Biochemist: The target is a short chain dehydrogenase-like proteobacteria domain-containing protein from Erythrobacteraceae: MAEVYSIDDLPAVPLDAAAAFQESHLQPIRDLLSGDAAALVVVLPPAPKDHDDWRRAIARDLGRAFAPKRVNVIARGSDRATGKLVEYLGGAPGITGQYLPTHD

The starting antibody Fv, with heavy (HC) and light (LC) chains each numbered sequentially, is: VH: QVQLVQSGAEVKKPGASVKVSCKASGYGFILHPISWVRQAPGQGIEWMGWIYPLYGPTNYAQKVQGRVTMTTDRSTSTAYMDLRSLRSDDTAVYYCARGSGAFVPSKPRYNGMAVWGQGTTVTVSS VL: DVVMTQSPLSLPVTLGQPASISCRSSQSLVSSNGNTYLNWFQQRPGQSPRRLIYKASNRDSGVPDRFSGSGSGTDFTLKISRVEAEDVGFYYCMQNLQAPLTFGGGTKVEIK

Predicted complex (target, then binder):
């Protein structure tokens, strides 16, 4: 099973969202990855495509920093679609550092 | 705004069952475990167990093991606690509560009960 | 199971004065990552519990700064720096380091 770090809300403006992520959420994610976790899925709230760049960058940086642990980032969609993507990423050896939108 | 809204009060006879619902809104329902606790009149708070909606595993307190079933319905974002073979000492207010942040399936440290439902009074009397 | 012991059971206080509630656990609440998994809850008359403090000393959003938590290991304290009328009710500590999650027996705070 993948561990999951879910973020309820982030600011709407991409620069503010990235700053809030770093300030409020990065350290809890580091704490999870310093423990027994072999894989983590970070679930971000839905956002327009102008957030994609910072989201991809943080996914890549987390995957690199915590290898060989797998760290992937997704955008939350419906519960069904989000659940399928979390289960897929948890069972997908070799997949790390990805940012994936959830399709409904 | 994260909210948990519970079903209404119940009056039951000993030996019956009760099923309390907890409807969640304002967040990704499957992404957080739901705990159930109860508080008998004039007493402290007793944890009954938790369920993780994404994977379905439950963890029940030993005192209620065998009599309790916790389930979820993803389509309605609702958690349920079903307590069977009721006794008078099951009379209590039942609460659902949600943790926050991260979840690790085997570790309760991610379930600090940050958000609570309004409570459901269950009265068991003969 | 981790046993949580609170004292006092009843705490009459004077408005504007400080109040202090103790909680002791039967084993350390510190995990391997160094965090302490002790929470404090307030339950006003007729209401659901409300979390005040998590990880021993962190105030939840919207909790007045007159509430503070301290302690590590097995001994914990909730302090109210200046008690207000709205602070009446029950206070509970809870550990979430391991299942089963366990609460202290509660402390009733009332204005004398």
């Amino acid at each position: 099973m993948a561990e999951v770090y879910s973020i309820d809300d982030l600011p709407a403006v991409p620069l503010d969202a990235a700053a809030a992520f770093q300030e409020s959420h990065l350290q809890p994610i580091r704490d999870l990855l310093s423990g027994d976790a072999a894989a983590l899925v970070v679930v971000l709230p839905p956002a327009p495509k102008d957030h994609d760049d910072w989201r991809r960058a943080i996914a890549r940086d987390l995957g690199r920093a915590f290898a060989p642990k797998r760290v992937n980032v997704i955008a939350r969609g419906s519960d069904r679609a989000t659940g399928k993507l979390v289960e897929y990423l948890g069972g997908a050896p070799g997949i790390t550092g990805q940012y994936l939108p959830t399709h409904d | 705004q994260v909210q948990l809204v519970q079903s209404g009060a119940e009056v039951k006879k000993p030996g019956a069952s009760v099923k309390v619902s907890c409807k969640a809104s304002g967040y990704g329902f499957i992404l957080h475990p739901i705990s159930w606790v109860r508080q008998a009149p004039g007493q402290g708070i007793e944890w009954m167990g938790w369920i993780y909606p994404l994977y379905g595993p439950t963890n029940y307190a030993q005192k209620v093991q065998g009599r309790v079933t916790m389930t979820t319905d993803r389509s309605t974002s609702t958690a349920y606690m079903d307590l069977r073979s009721l006794r008078s000492d099951d009379t209590a207010v039942y609460y659902c509560a949600r943790g926050s942040g991260a979840f690790v399936p085997s570790k309760p440290r991610y379930n600090g009960m940050a958000v609570w439902g309004q409570g459901t009074t269950v009265t068991v009397s003969s | 199971d981790v046993v949580m012991t609170q004292s006092p059971l009843s705490l009459p206080v004077t408005l504007g004065q400080p109040a202090s509630i103790s909680c002791r656990s039967s084993q350390s609440l510190v995990s391997s990552n160094g965090n302490t998994y002790l929470n404090w809850f307030q339950q006003r008359p007729g209401q659901s519990p409300r979390r005040l403090i998590y990880k021993a000393s962190n105030r939840d959003s919207g909790v007045p700064d007159r509430f503070s938590g301290s302690g590590s290991g097995t001994d914990f304290t909730l302090k109210i720096s200046r008690v207000e009328a709205e602070d009446v009710g029950f206070y509970y500590c809870m550990q979430n380091l391991q299942a089963p999650l366990t609460f202290g027996g509660g402390t009733k705070v009332e204005i004398k």

Structural biologist: All structures and binding effects here come from computational prediction, not laboratory measurement.

Biochemist: What does HC I30Y/P105K do in the first round?

Structural biologist: It is predicted to weaken binding. In CDR-H1, HC I30 rests against target D79 and T82; tyrosine trades T82 for G83 and hydrogen-bonds to E87. In CDR-H3, HC K105 keeps proline's contact with target M1 and adds a backbone hydrogen bond to E3. These contacts don't explain the decline.

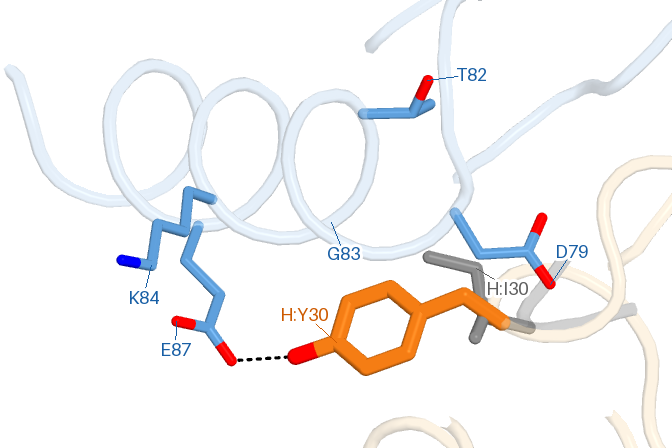
HC I30Y, with the old side chain gray, the new one orange, and target residues including D79, T82 and E87 blue. Each close-up shows one of several predicted models, with close polar atoms joined by dashes; the text counts only contacts that most of the models share.

Biochemist: And HC G28N/I30L/L54M?

Structural biologist: That variant is predicted to bind more weakly. HC N28 gains a hydrogen bond to target D79, but HC L30 only grazes the surface, and HC M54 in CDR-H2 keeps target V86 while losing G83. Looser packing along this target helix may outweigh the new bond.

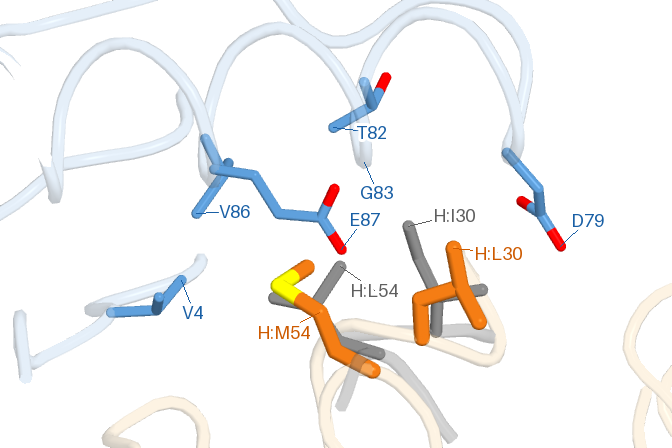
HC I30L/L54M with target D79, T82, G83 and V86.

Biochemist: What about HC S100H/V104S/N111Y, all in CDR-H3?

Structural biologist: These edits are predicted to be beneficial, and they enter the parent sequence. Where valine simply lies against target E3, HC S104 hydrogen-bonds to E3 and the V4 backbone, and touches L32. A small hydroxyl plausibly suits this strand's polar groups. HC H100 brushes target D8 and D9, and HC Y111 makes no lasting contact, but individual contributions can't be separated.

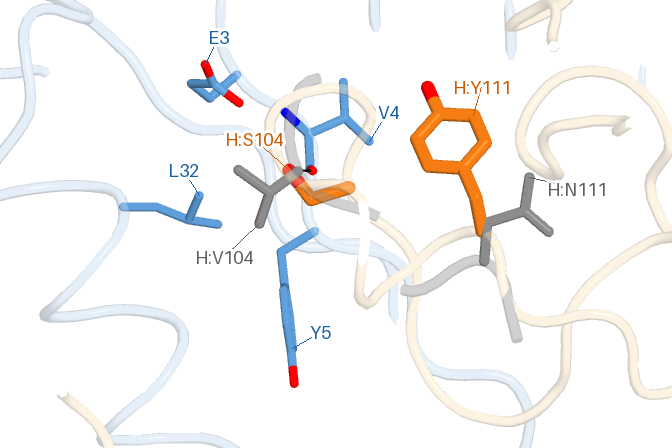
HC V104S/N111Y with target E3, V4 and L32, the old binder overlaid on the new pose.

Biochemist: How does HC G28Y/I30K/S106V fare on that background?

Structural biologist: It is predicted to be severely damaging, with no reliable binding arrangement. Valine cannot make HC S106's side-chain hydrogen bond to target E3, while the other edits put bulk and charge near target D79. Any of these could contribute.

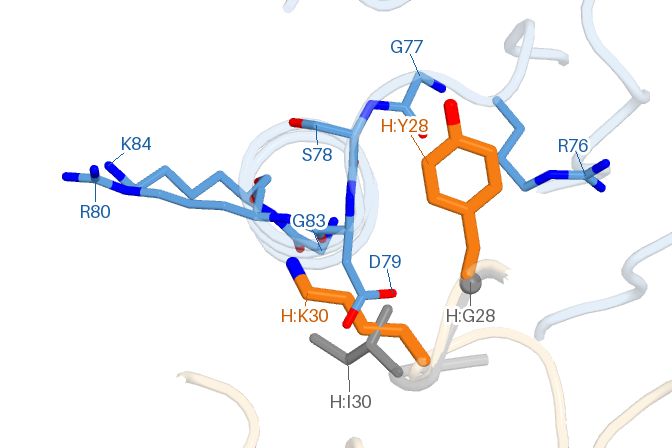
HC G28Y/I30K overlaid on the earlier pose, with target R76, D79 and R80.

Biochemist: Suppose the combination is HC I30K/Y55F?

Structural biologist: Binding is predicted to weaken greatly, and the antibody's placement is uncertain. In the parent sequence, HC Y55 of CDR-H2 lies against target M1 and V4 and hydrogen-bonds to the A2 backbone. Phenylalanine lacks the hydroxyl for that bond, though HC I30K, shared with the previous round, is also suspect.

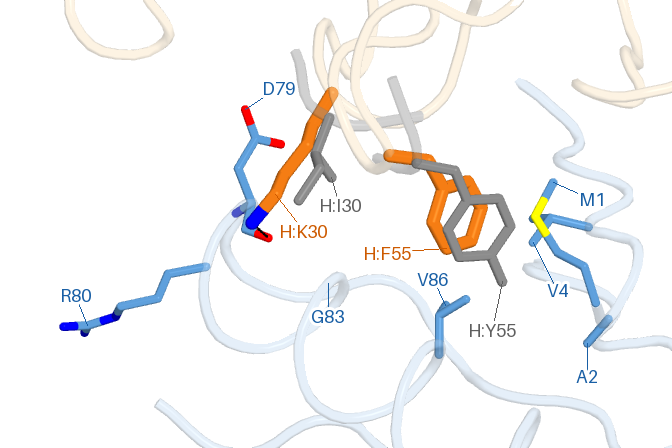
HC I30K/Y55F with target M1, A2, V4 and D79.

Biochemist: What happens with HC G28K/L31A/Y55R?

Structural biologist: It is predicted to be highly deleterious, again without a dependable complex. HC L31 nestles against target S6, V43 and T82, a space alanine probably underfills. Arginine also replaces the aromatic ring beside target M1 with a flexible, charged chain.

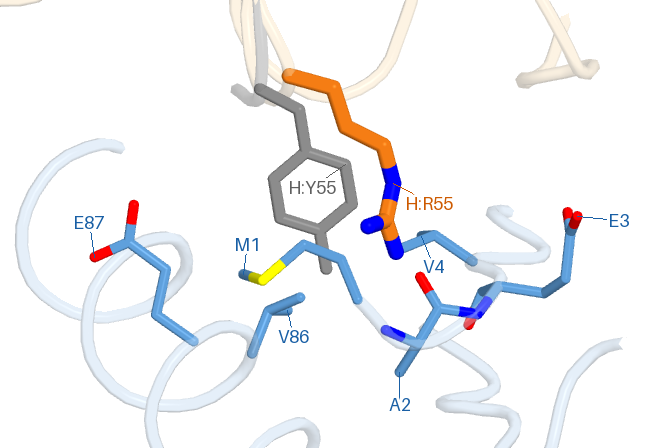
HC Y55R overlaid on the earlier pose, with target M1, A2 and V4.

Biochemist: And HC H32V/K107R with LC V30L?

Structural biologist: Together they are predicted to strengthen binding, so the parent sequence takes them up. Unlike the lysine, HC R107 engages the target, forming a salt bridge with E3 and hydrogen bonds to the D31 and L32 backbones. Its guanidinium group can serve several acceptors at once, which may offset losing HC H32's bond to target D8. LC position 30 has no stable contact either way. The antibody also shifts, pairing CDR-H3's backbone with target V4 and S6, so arginine can't take sole credit.

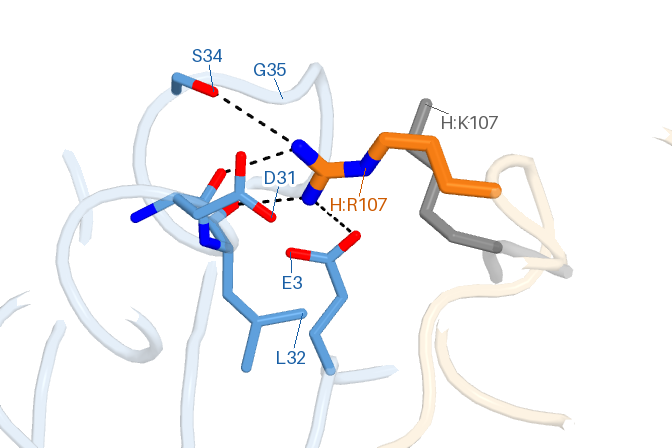
HC K107R with target E3, D31 and L32, the old binder overlaid on the new pose.

Biochemist: Where does HC Y27K/Y55Q/F103L lead?

Structural biologist: To much weaker predicted binding. HC K27 brings positive charge close to target R76, probably a repulsion. HC Q55 loses the bond to target A2, and HC L103 keeps its backbone pairing with target V4 but no longer touches M1.

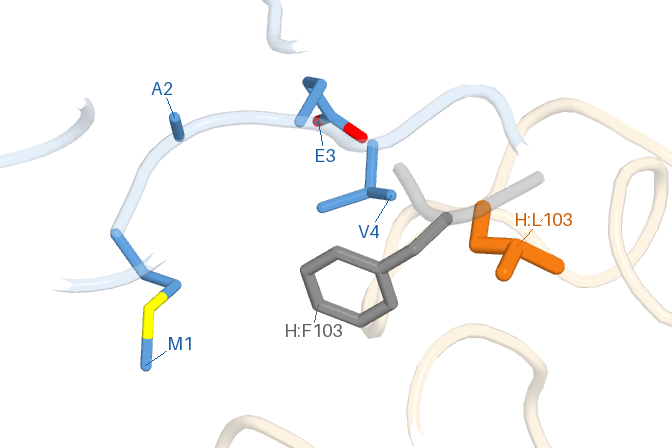
HC F103L with target M1, A2, E3 and V4.

Biochemist: What about the glycines in HC S104G/R109G?

Structural biologist: They are predicted to be very damaging. HC G104 still reaches target E3 through its backbone, but the hydroxyl is gone, as is HC R109's salt bridge to target D31. LC K55 picks up that aspartate, apparently without compensating. The glycines may also make CDR-H3 too flexible.

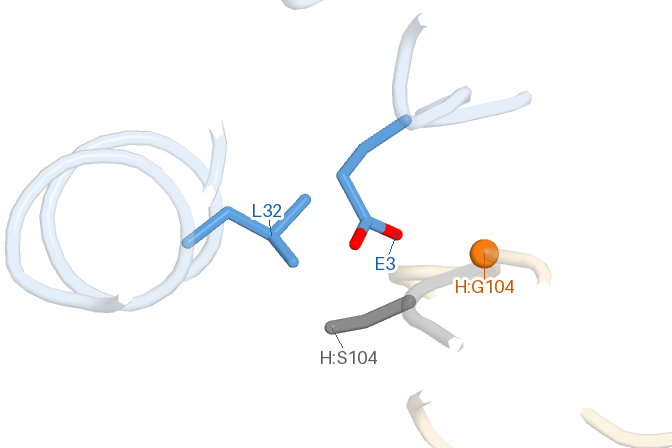
HC S104G with target E3 and L32.

Biochemist: How does HC G28R/L54V/R107A compare?

Structural biologist: It is predicted to bind more weakly than the parent sequence. HC R28 forms a salt bridge with target D79 but sits near the similarly charged R76. The shorter HC V54 loses target G83, and HC A107 gives up arginine's bonds to target E3, D31 and L32. The bridge from HC R98 to target D8 also disappears, so the losses plausibly dominate.

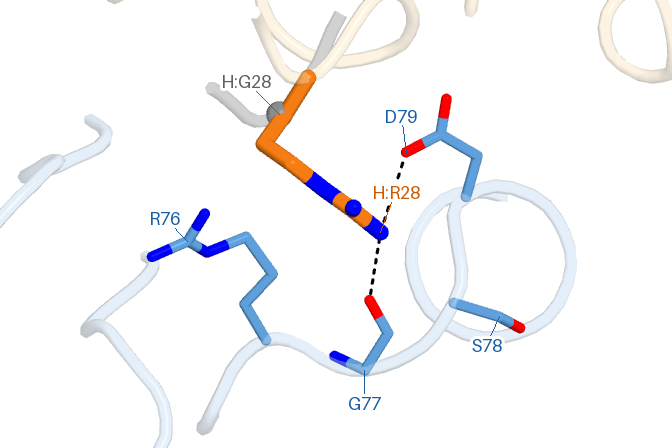
HC G28R with target R76, G77 and D79.

Biochemist: And HC L31Y/Y55I/G101P?

Structural biologist: That round is predicted to weaken binding drastically, leaving no trustworthy geometry. HC G101 pairs with the target S6 backbone, and proline restricts the loop and lacks an amide hydrogen. HC Y31 may crowd the space by target V43, while HC I55 has no hydroxyl to offer target A2.

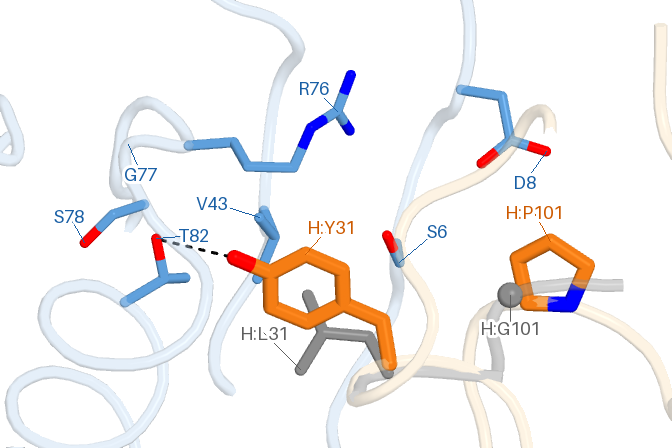
HC L31Y/G101P with target S6, D8, V43 and T82.

Biochemist: What comes of HC L31Q/L54I with LC N33Q?

Structural biologist: The set is predicted to be strongly deleterious. HC Q31 keeps leucine's neighbours but places a polar amide against hydrophobic target V43, a likely cost. HC I54 retains target V86 while exchanging G83 and E87 for V4. In CDR-L1, LC Q33 loses asparagine's hydrogen bond to target D31. The complex also rearranges, breaking CDR-H3's backbone pairing with target V4 and S6.

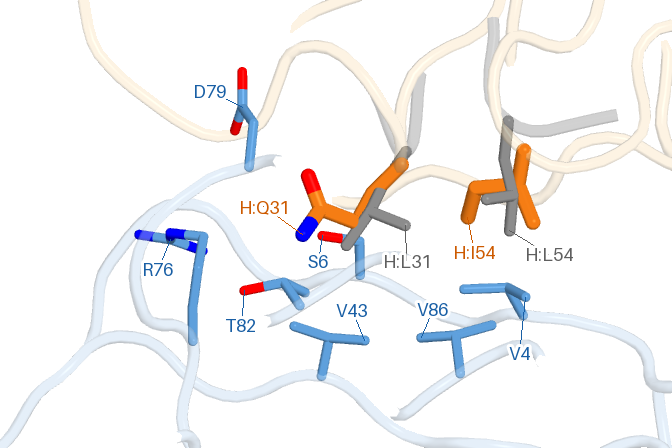
HC L31Q/L54I with target V4, V43, T82 and V86.

Biochemist: How about HC S104R/R109H/Y110F?

Structural biologist: This variant is predicted to bind far more weakly. HC R104 gains a salt bridge to target E3, but HC H109 loses the one to target D31, and HC F110 loses tyrosine's hydrogen bond there. HC R107 also releases the target D31 and L32 backbones, perhaps because the new arginine competes for that space.

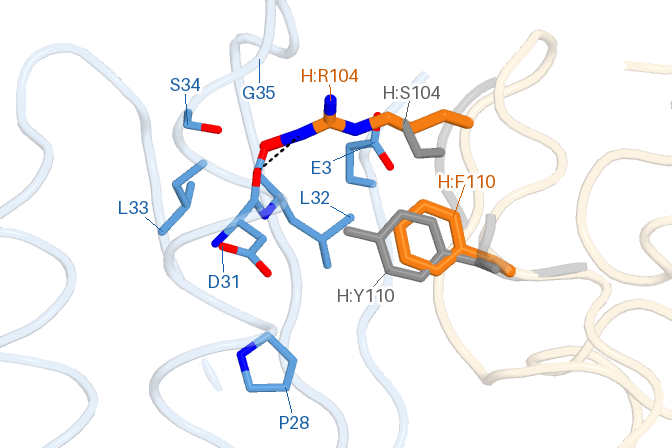
HC S104R/Y110F with target E3, D31 and L32.

Biochemist: What does HC P57T with LC S31H do?

Structural biologist: The pair is predicted to be highly advantageous and joins the parent sequence. Neither original residue has a stable target contact; afterwards, HC T57 merely skims target M1 and LC H31 still has none. The antibody resettles, however: HC Y55 gains target V4, and HC G101 switches its backbone pairing from target S6 to D8. Removing proline might relax CDR-H2, but the edited residues' own contacts don't explain so large a gain.

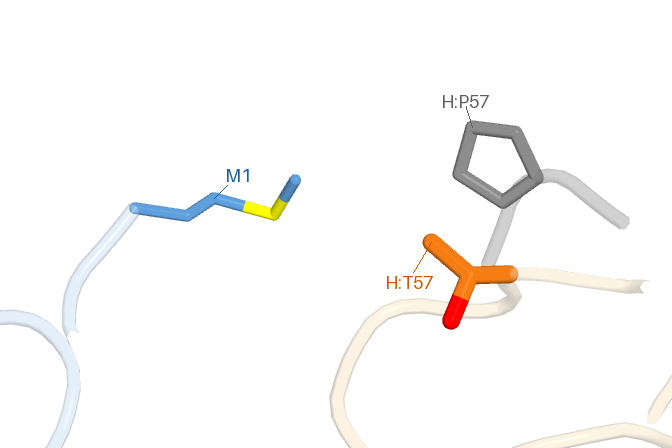
HC P57T with target M1.

Biochemist: And HC F29P/S104L/P105S?

Structural biologist: Those edits are predicted to weaken binding sharply, and no credible complex emerges. Proline probably disrupts HC F29's backbone bond to target D79. Leucine lacks HC S104's hydroxyl, and serine removes the HC P105 ring, both of which engage target E3 and V4.

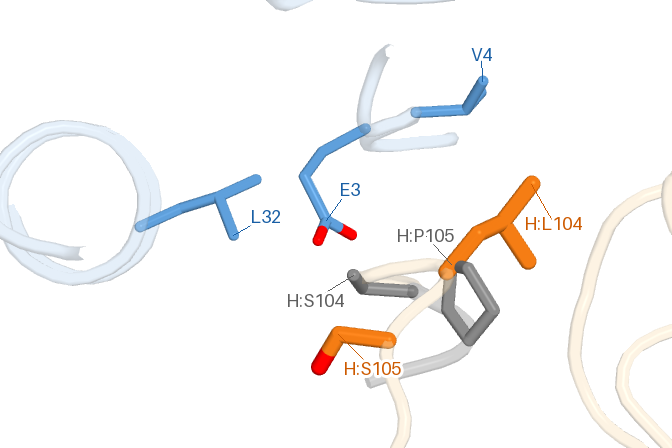
HC S104L/P105S with target E3, V4 and L32.

Biochemist: What is the effect of HC F29Y/S104P?

Structural biologist: It is predicted to be heavily damaging. HC Y29 keeps the backbone bond to target D79 and adds a hydrogen bond to S6, but HC P104 loses serine's hold on target E3 and V4. The antibody moves, and HC G101 unpairs from target D8. Extra CDR-H1 contacts apparently can't make up for a disturbed CDR-H3.

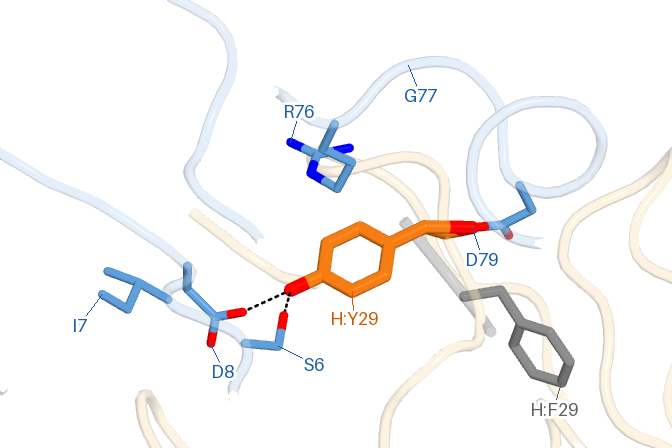
HC F29Y with target S6, R76 and D79.

Biochemist: Which design comes out best overall?

Structural biologist: The one carrying HC H32V/P57T/S100H/V104S/K107R/N111Y and LC V30L/S31H, which is predicted to bind far more tightly than the start: VH: QVQLVQSGAEVKKPGASVKVSCKASGYGFILVPISWVRQAPGQGIEWMGWIYPLYGTTNYAQKVQGRVTMTTDRSTSTAYMDLRSLRSDDTAVYYCARGHGAFSPSRPRYYGMAVWGQGTTVTVSS VL: DVVMTQSPLSLPVTLGQPASISCRSSQSLLHSNGNTYLNWFQQRPGQSPRRLIYKASNRDSGVPDRFSGSGSGTDFTLKISRVEAEDVGFYYCMQNLQAPLTFGGGTKVEIK

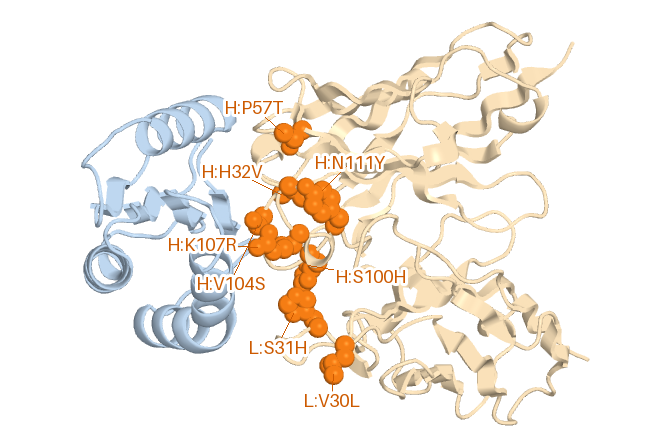
The whole final complex, with the target pale blue, the binder pale orange and side chains differing from the start as orange spheres.

Biochemist: So what does this target want from a binder?

Structural biologist: The predictions favor a CDR-H3 that follows the target's N-terminal strand and adjoining loop. In the final design, HC G101 and F103 pair with the backbones of target D8 and S6, the small hydroxyls of HC S104 and S106 bond to target E3, and HC A102 and Y110 cover target Y5. HC R98 and framework HC R74 supply positive charges for target D8 and E87.

Around that, they favor aliphatic side chains of the original shapes: HC I30 against target D79, HC L31 against target V43 and T82, and HC L54 against target V86. HC Y55 provides both a ring for target M1 and V4 and a hydroxyl for A2.

They disfavor replacing those packing residues, putting proline at HC 29 or 101, placing positive charge beside target R76, and exchanging HC S104 for glycine, proline or something bulky. Every round combines edits, so these preferences are inferences, but an added hydrogen bond or salt bridge repeatedly fails to improve predicted binding when existing contacts are lost.